Nanobody substitutions against a Bacteroidota arsenate reductase

The starting design is a 125-residue nanobody modelled against arsenate reductase (glutaredoxin) from Bacteroidota.

Target: MMIQILHNNRCSKSRCALQYLENEHIAHQVIPYLENPLNKEELRELINKLGITPEALVRKNEAVYKEHYQDKTFSDEEWISILTENPILIERPIVIKGNKAVIGRPLETVVELLKA

Starting nanobody: QVQLVESGGGVVQTGDSLMLSCTVSGHSLSTYHAGWFRQTPRKQREFVAAIFKNPGGTIYGNSVKGRFTVSRDNAKNMVYLRMNSLKPEDTAVYFCAVFKNILIDFDNPGNYDYWGQGTQVTVSS

Numbering is sequential along each chain, not by an antibody scheme. The nanobody's CDR2 meets a target loop, with Phe52 lying against it and Asn54 hydrogen-bonding to target Glu35 and Asn36. In CDR3, Asn101, Ile102 and Leu103 sit by the target helix bearing Glu42 and Glu45, while Ile104 through Phe106 meet target strand residues Gln4 and Gln29. Nothing here is measured at the bench: every structure is predicted, and each effect is judged by how a model rates the interface.

1. The first mutant combines F52Y and G57S. Binder Phe52 rests on target Pro32 and Asn36, and Gly57 only grazes Pro32. The pair ranks higher and is carried forward. Tyr52 hydrogen-bonds to target Gln29, both new residues contact Pro32, and the binder's Leu103 backbone gains a bond to target Gln4. The tyrosine hydroxyl and the added side chain at 57 may each contribute.

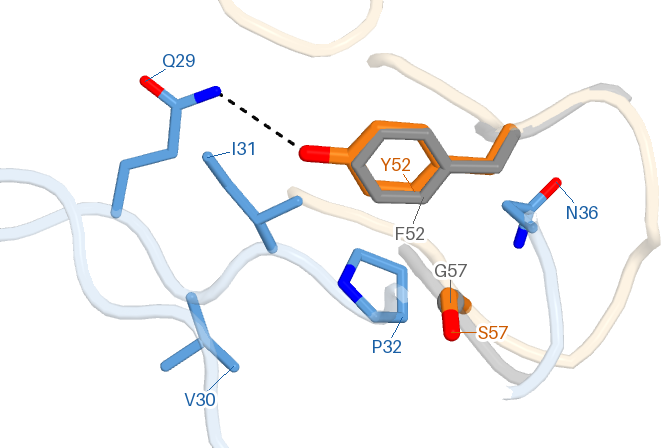
F52Y and G57S near target Gln29, Pro32 and Asn36, with old side chains gray, new ones orange and target residues blue. In every panel, a dashed line is a polar contact in that particular model; the discussion ignores those that don't recur across predictions.

2. N101M replaces the asparagine that hydrogen-bonds to target Glu45. The calculation disfavors it. Met101 leans on target Glu42 instead, and binder Leu103 loses its backbone bond to Gln4. This acidic patch probably suits a hydrogen-bond donor better than a nonpolar chain.

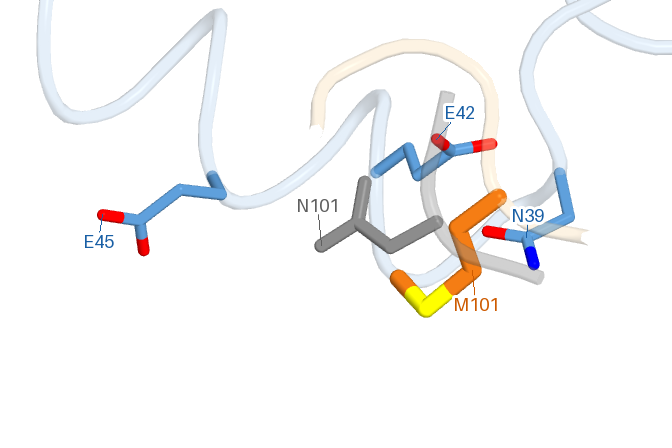
N101M beside target Asn39, Glu42 and Glu45.

3. Y52S removes the tyrosine that bonds to target Gln29 and covers Pro32. The mutant ranks far lower than the best design so far, and the model cannot place it reliably. Serine keeps a hydroxyl but presumably lacks the ring's reach and packing surface.

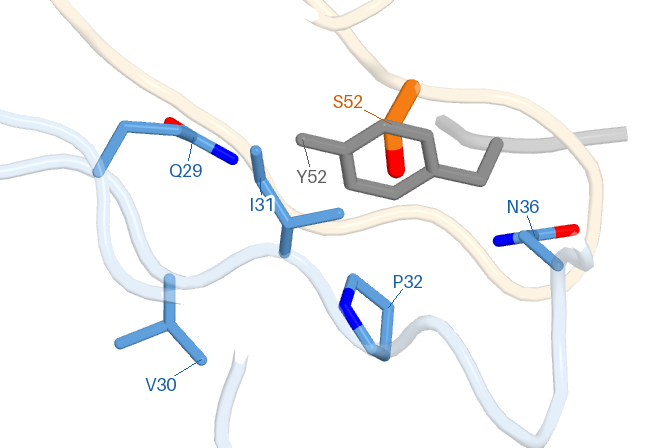
Y52S with target Gln29, Pro32 and Asn36.

4. K53R changes a lysine that brushes target Asn36, while L103H changes the leucine lying against Glu42 and Glu45. Together they are strongly disfavored. No dependable pose emerges, so contacts cannot show which substitution is responsible.

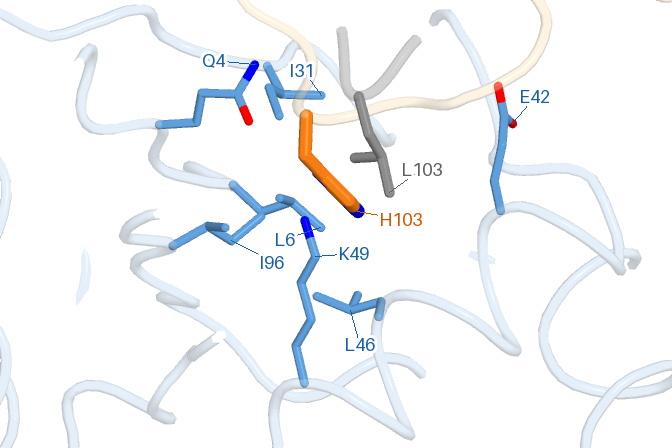
L103H among target Gln4, Glu42, Leu46 and Ile96.

5. L103I alters the same leucine, and F106W enlarges the ring resting on target Gln29. This mutant ranks lower. Trp106 still meets Gln29, but Ile103 contacts target Leu38 and Ile96 and moves its backbone bond from Gln4 to Glu42. Binder Asn101 also loses its bond to Glu45, suggesting that CDR3 has shifted unfavorably.

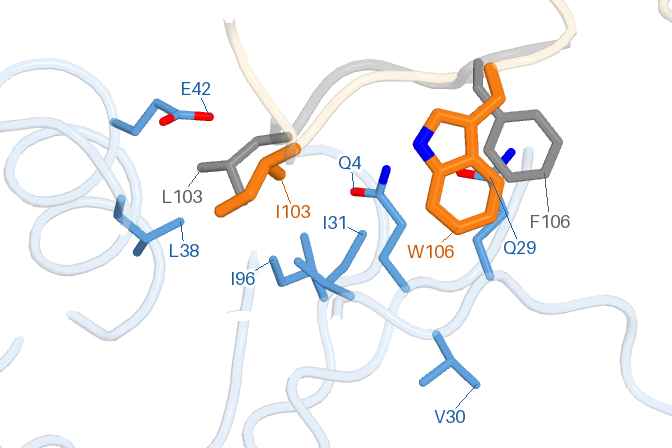
L103I and F106W with target Gln29, Leu38, Glu42 and Ile96.

6. N101D comes with I102V. Binder Asn101 bonds to target Glu45, and Ile102 nestles among Ile31, Asn36, Leu38 and Glu42. The calculation disfavors the pair. Asp101 bonds to target Asn39 but brings negative charge close to Glu42, while the shorter Val102 no longer reaches Ile31. Repulsion and thinner packing are both plausible costs.

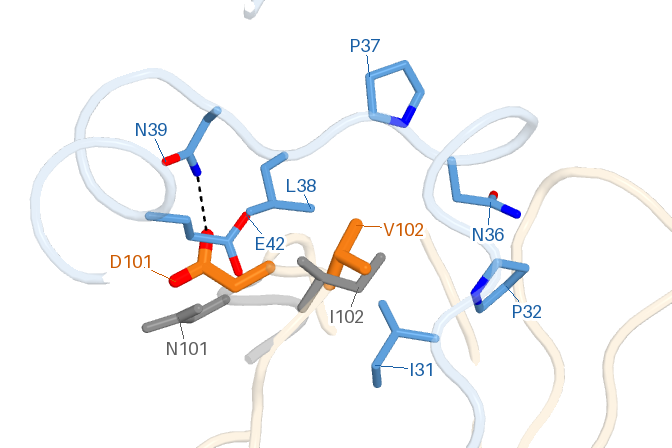
N101D and I102V near target Ile31, Asn39 and Glu42.

7. K100H replaces a lysine at the fringe of target Glu42, and I102F puts a ring where isoleucine fits against Ile31 and Leu38. The result ranks far lower. Its placement is too uncertain to read, so crowding by Phe102 is only a guess.

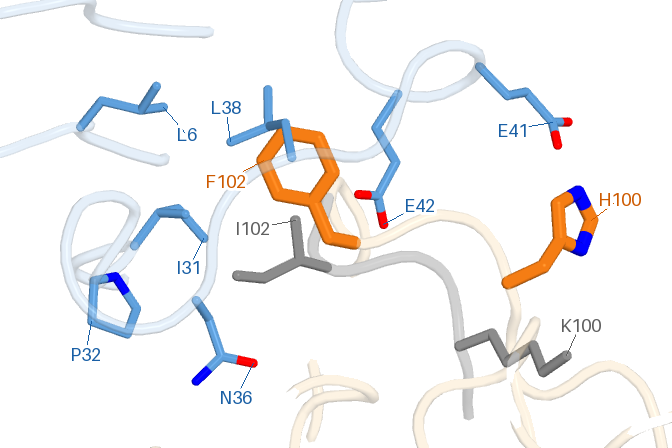
K100H and I102F with target Ile31, Leu38 and Glu42.

8. Y52R and N101I replace the side chains bonded to target Gln29 and Glu45, respectively. The calculation strongly disfavors this mutant and finds no trustworthy pose. That fits the earlier single substitutions, which suggest that both positions are sensitive.

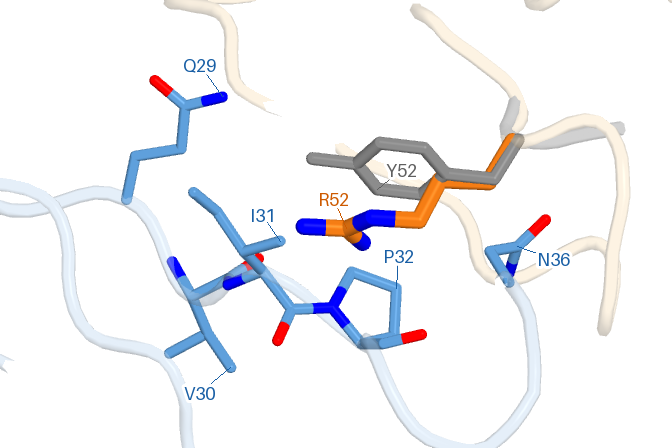
Y52R, overlaid on the earlier design's pose, near target Gln29 and Pro32.

9. N101D returns with I102L, changing the partner of target Glu45 and the isoleucine against Ile31 and Leu38. The mutant ranks lower. Leu102 keeps those two contacts and reaches target Pro32 and Tyr33, while Asp101 again bonds to Asn39 and sits near Glu42. Charge repulsion is a likely shared cause with mutant 6, although N101D is never tested alone.

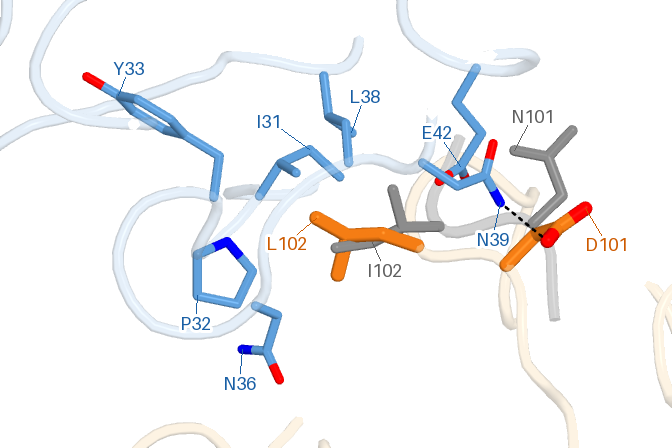
N101D and I102L beside target Tyr33, Leu38, Asn39 and Glu42.

10. S57L enlarges the serine on target Pro32, and D105N neutralizes an aspartate now only skimming Met2, Gln4 and Gln29. The ranking is essentially unchanged, and neither is kept. Leu57 still touches Pro32 and Asn105 rests on Met2, so both sites seem to allow some variation.

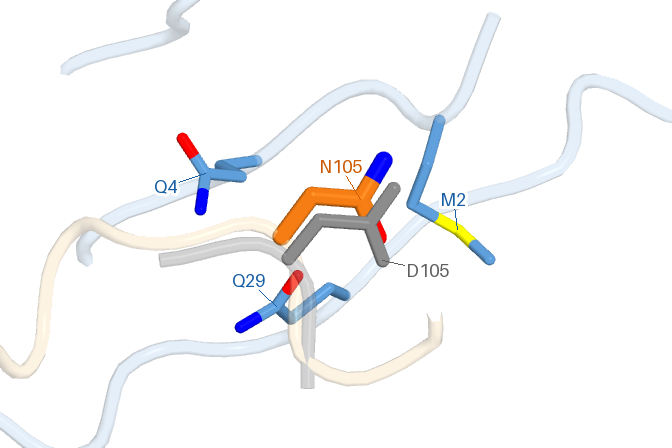
D105N with target Met2, Gln4 and Gln29.

11. F99L is paired with I104G. Binder Phe99 has no lasting target contact, and Ile104 bonds through its backbone to target Gln4 and Gln29. Favored by the calculation, this becomes the best design so far. Leu99 stays off the target, and Gly104 keeps only the Gln4 bond. Elsewhere in the binder, Asp105 gains a bond to Gln4, the Phe106 backbone bonds to Gln29, and Ile59 settles against Gln29. Smaller side chains may let CDR3 fit the strands better, but neither substitution can be credited alone.

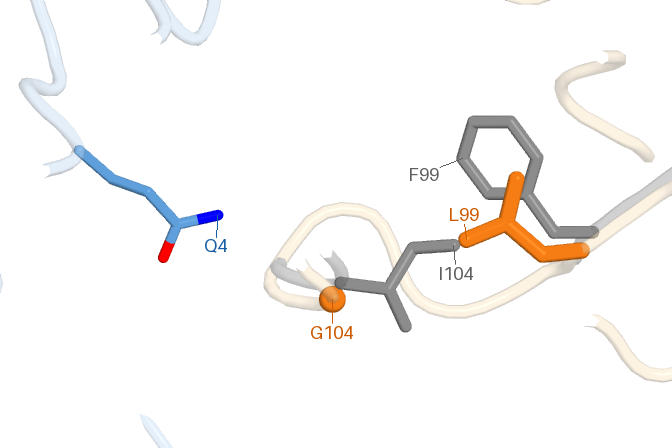
F99L and I104G with target Gln4.

12. K53R and F106I change the lysine brushing target Asn36 and the phenylalanine lying on Gln29. The pair ranks far lower. Arg53 hydrogen-bonds to Asn36, but Ile106 loses steady contact, and binder Tyr52 gives up contacts with target Val30, Pro32 and Asn36. The new bond apparently cannot offset the disturbance to both loops.

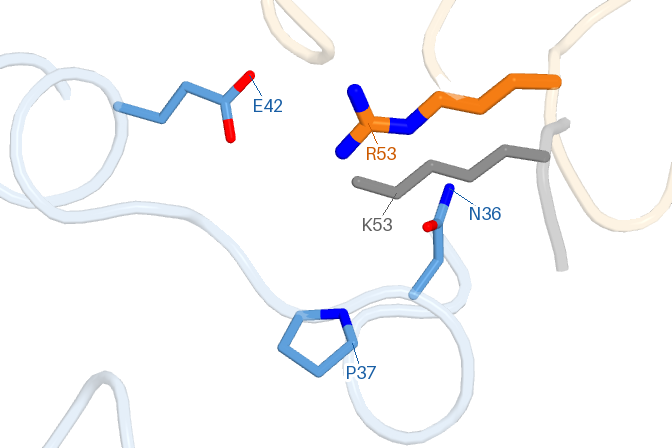
K53R near target Asn36, Pro37 and Glu42.

13. T31S trims a CDR1 threonine that makes no persistent target contact. It ranks about level with the best design so far and is not retained. Ser31 also stays clear of the target, which probably explains the indifference.

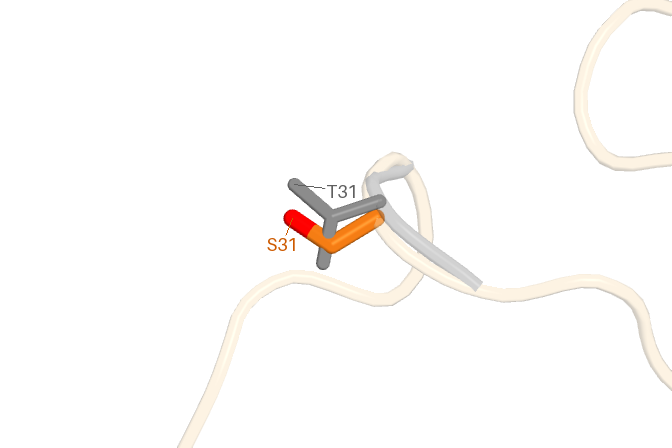
T31S, with no target residue near enough to draw.

14. H33T replaces a histidine just touching target Asn36, and F106P replaces the residue whose ring and backbone both engage Gln29. This combination is strongly disfavored. Thr33 makes no steady contact, while Pro106 touches Gln29 without the backbone bond. Binder Gly104 and Tyr52 also lose their bonds to target Gln4 and Val30. Proline's rigidity and missing amide hydrogen could explain this, though H33T may contribute.

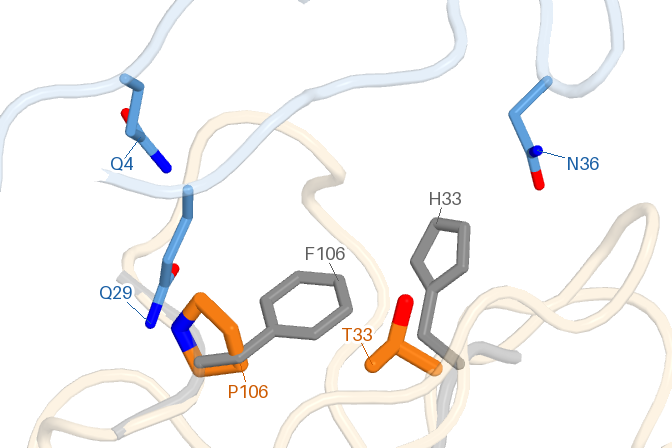
H33T and F106P with target Gln4, Gln29 and Asn36.

15. L103W enlarges the leucine now resting on target Glu42, Glu45 and Leu46. It ranks lower. Trp103 additionally reaches target Leu6, Ile31, Leu38 and Ile96 and bonds to the Glu42 backbone. However, binder Asn101 and Gly104 lose their bonds to Glu45 and Gln4, so the bulky ring seems to gain packing at its neighbors' expense.

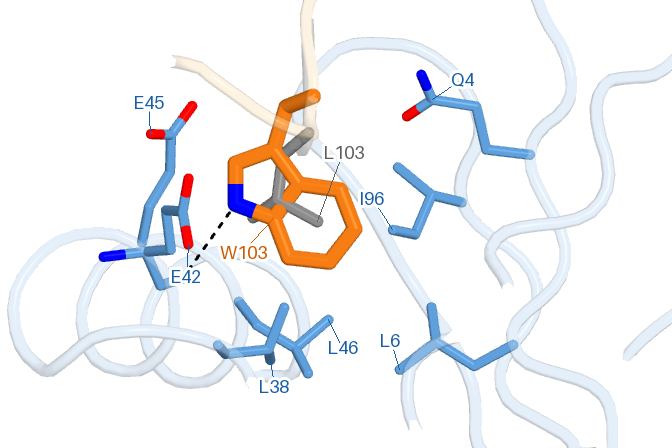
L103W among target Leu6, Leu38, Glu42, Glu45 and Ile96.

16. H33L and D105W replace the histidine bordering target Asn36 and the aspartate bonded to Gln4. The calculation ranks this mutant far lower. Leu33 stays off the target, and Trp105 spreads over target Met2, Ile3, Gln4 and Gln29 without that bond. Binder Tyr52, Ile59 and Ile102 all shed contacts, suggesting a wider shift in fit.

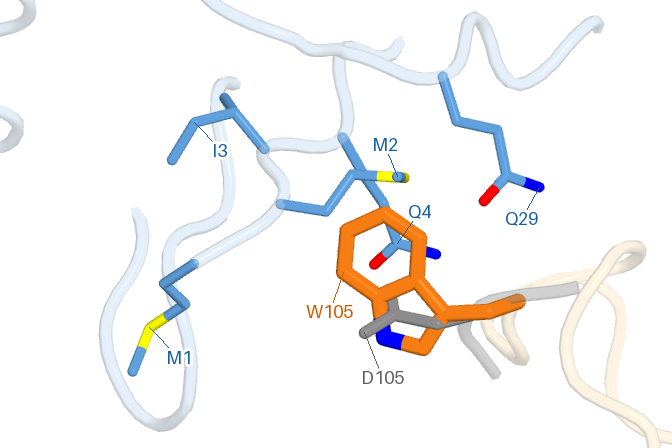
D105W beside target Met2, Ile3, Gln4 and Gln29.

17. L103Y puts tyrosine in place of the leucine on target Glu42, Glu45 and Leu46. It is disfavored. Tyr103 reaches target Ile31, Leu38 and Ile96 and bonds to the Glu42 backbone, but binder Asn101 and Ile102 lose their bonds to Glu45 and Glu42. As with tryptophan, the ring probably displaces the adjoining loop.

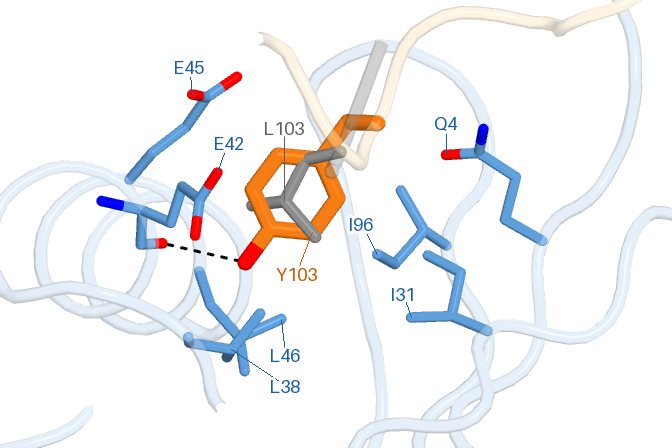
L103Y among target Ile31, Leu38, Glu42 and Glu45.

18. P55G removes a CDR2 proline that lies against target Glu35. The mutant ranks higher and is kept. Gly55 has no steady target contact, so contacts do not explain the gain; a more flexible turn is one possibility.

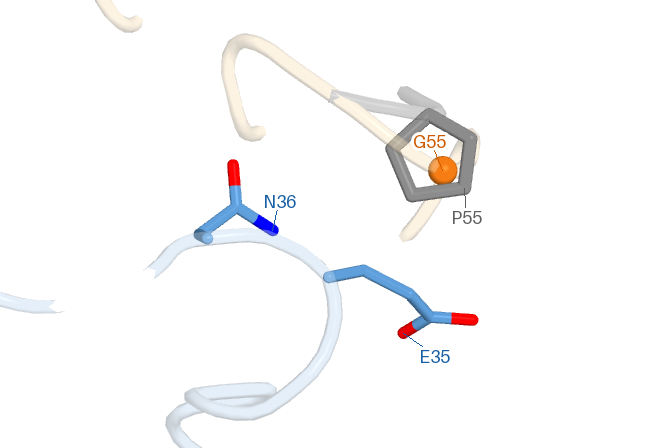
P55G near target Glu35 and Asn36.

The best design overall carries F52Y, P55G, G57S, F99L and I104G. It ranks far higher than the start, and its interface is predicted with confidence.

Final nanobody: QVQLVESGGGVVQTGDSLMLSCTVSGHSLSTYHAGWFRQTPRKQREFVAAIYKNGGSTIYGNSVKGRFTVSRDNAKNMVYLRMNSLKPEDTAVYFCAVLKNILGDFDNPGNYDYWGQGTQVTVSS

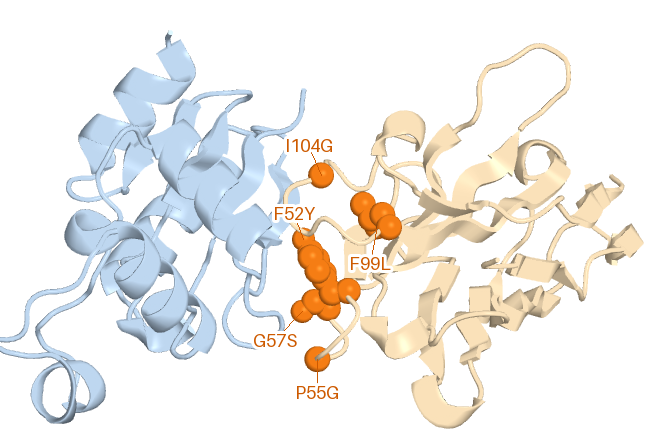
The final complex, with the target pale blue, the binder pale orange and side chains that differ from the start as orange spheres.

For this target, the predictions favor an interface shared by CDR2 and CDR3. In CDR2 they favor Tyr52, an aromatic residue that covers target Pro32 and Asn36 and hydrogen-bonds to Gln29 and the Val30 backbone. Binder Asn54, Ser57 and Ile59 add supporting contacts, with glycine preferred over proline at 55.

In CDR3 they favor a neutral donor, Asn101, facing target Glu45, followed by the medium aliphatic side chains of Ile102 and Leu103 against the helix and nearby nonpolar residues. Along the strands, they favor polar Asp105 at target Gln4 and Phe106, with its ring and available backbone, at Gln29. Binder Gly104 is favored in combination with Leu99.

The predictions argue against serine at binder position 52, nonpolar or acidic residues at 101, and large rings at 103. On the evidence of paired substitutions only, they also discourage arginine at 53, aromatic bulk at 102 or 105, and replacing His33 or Phe106. Extra packing does not improve predicted binding here when it costs neighboring hydrogen bonds.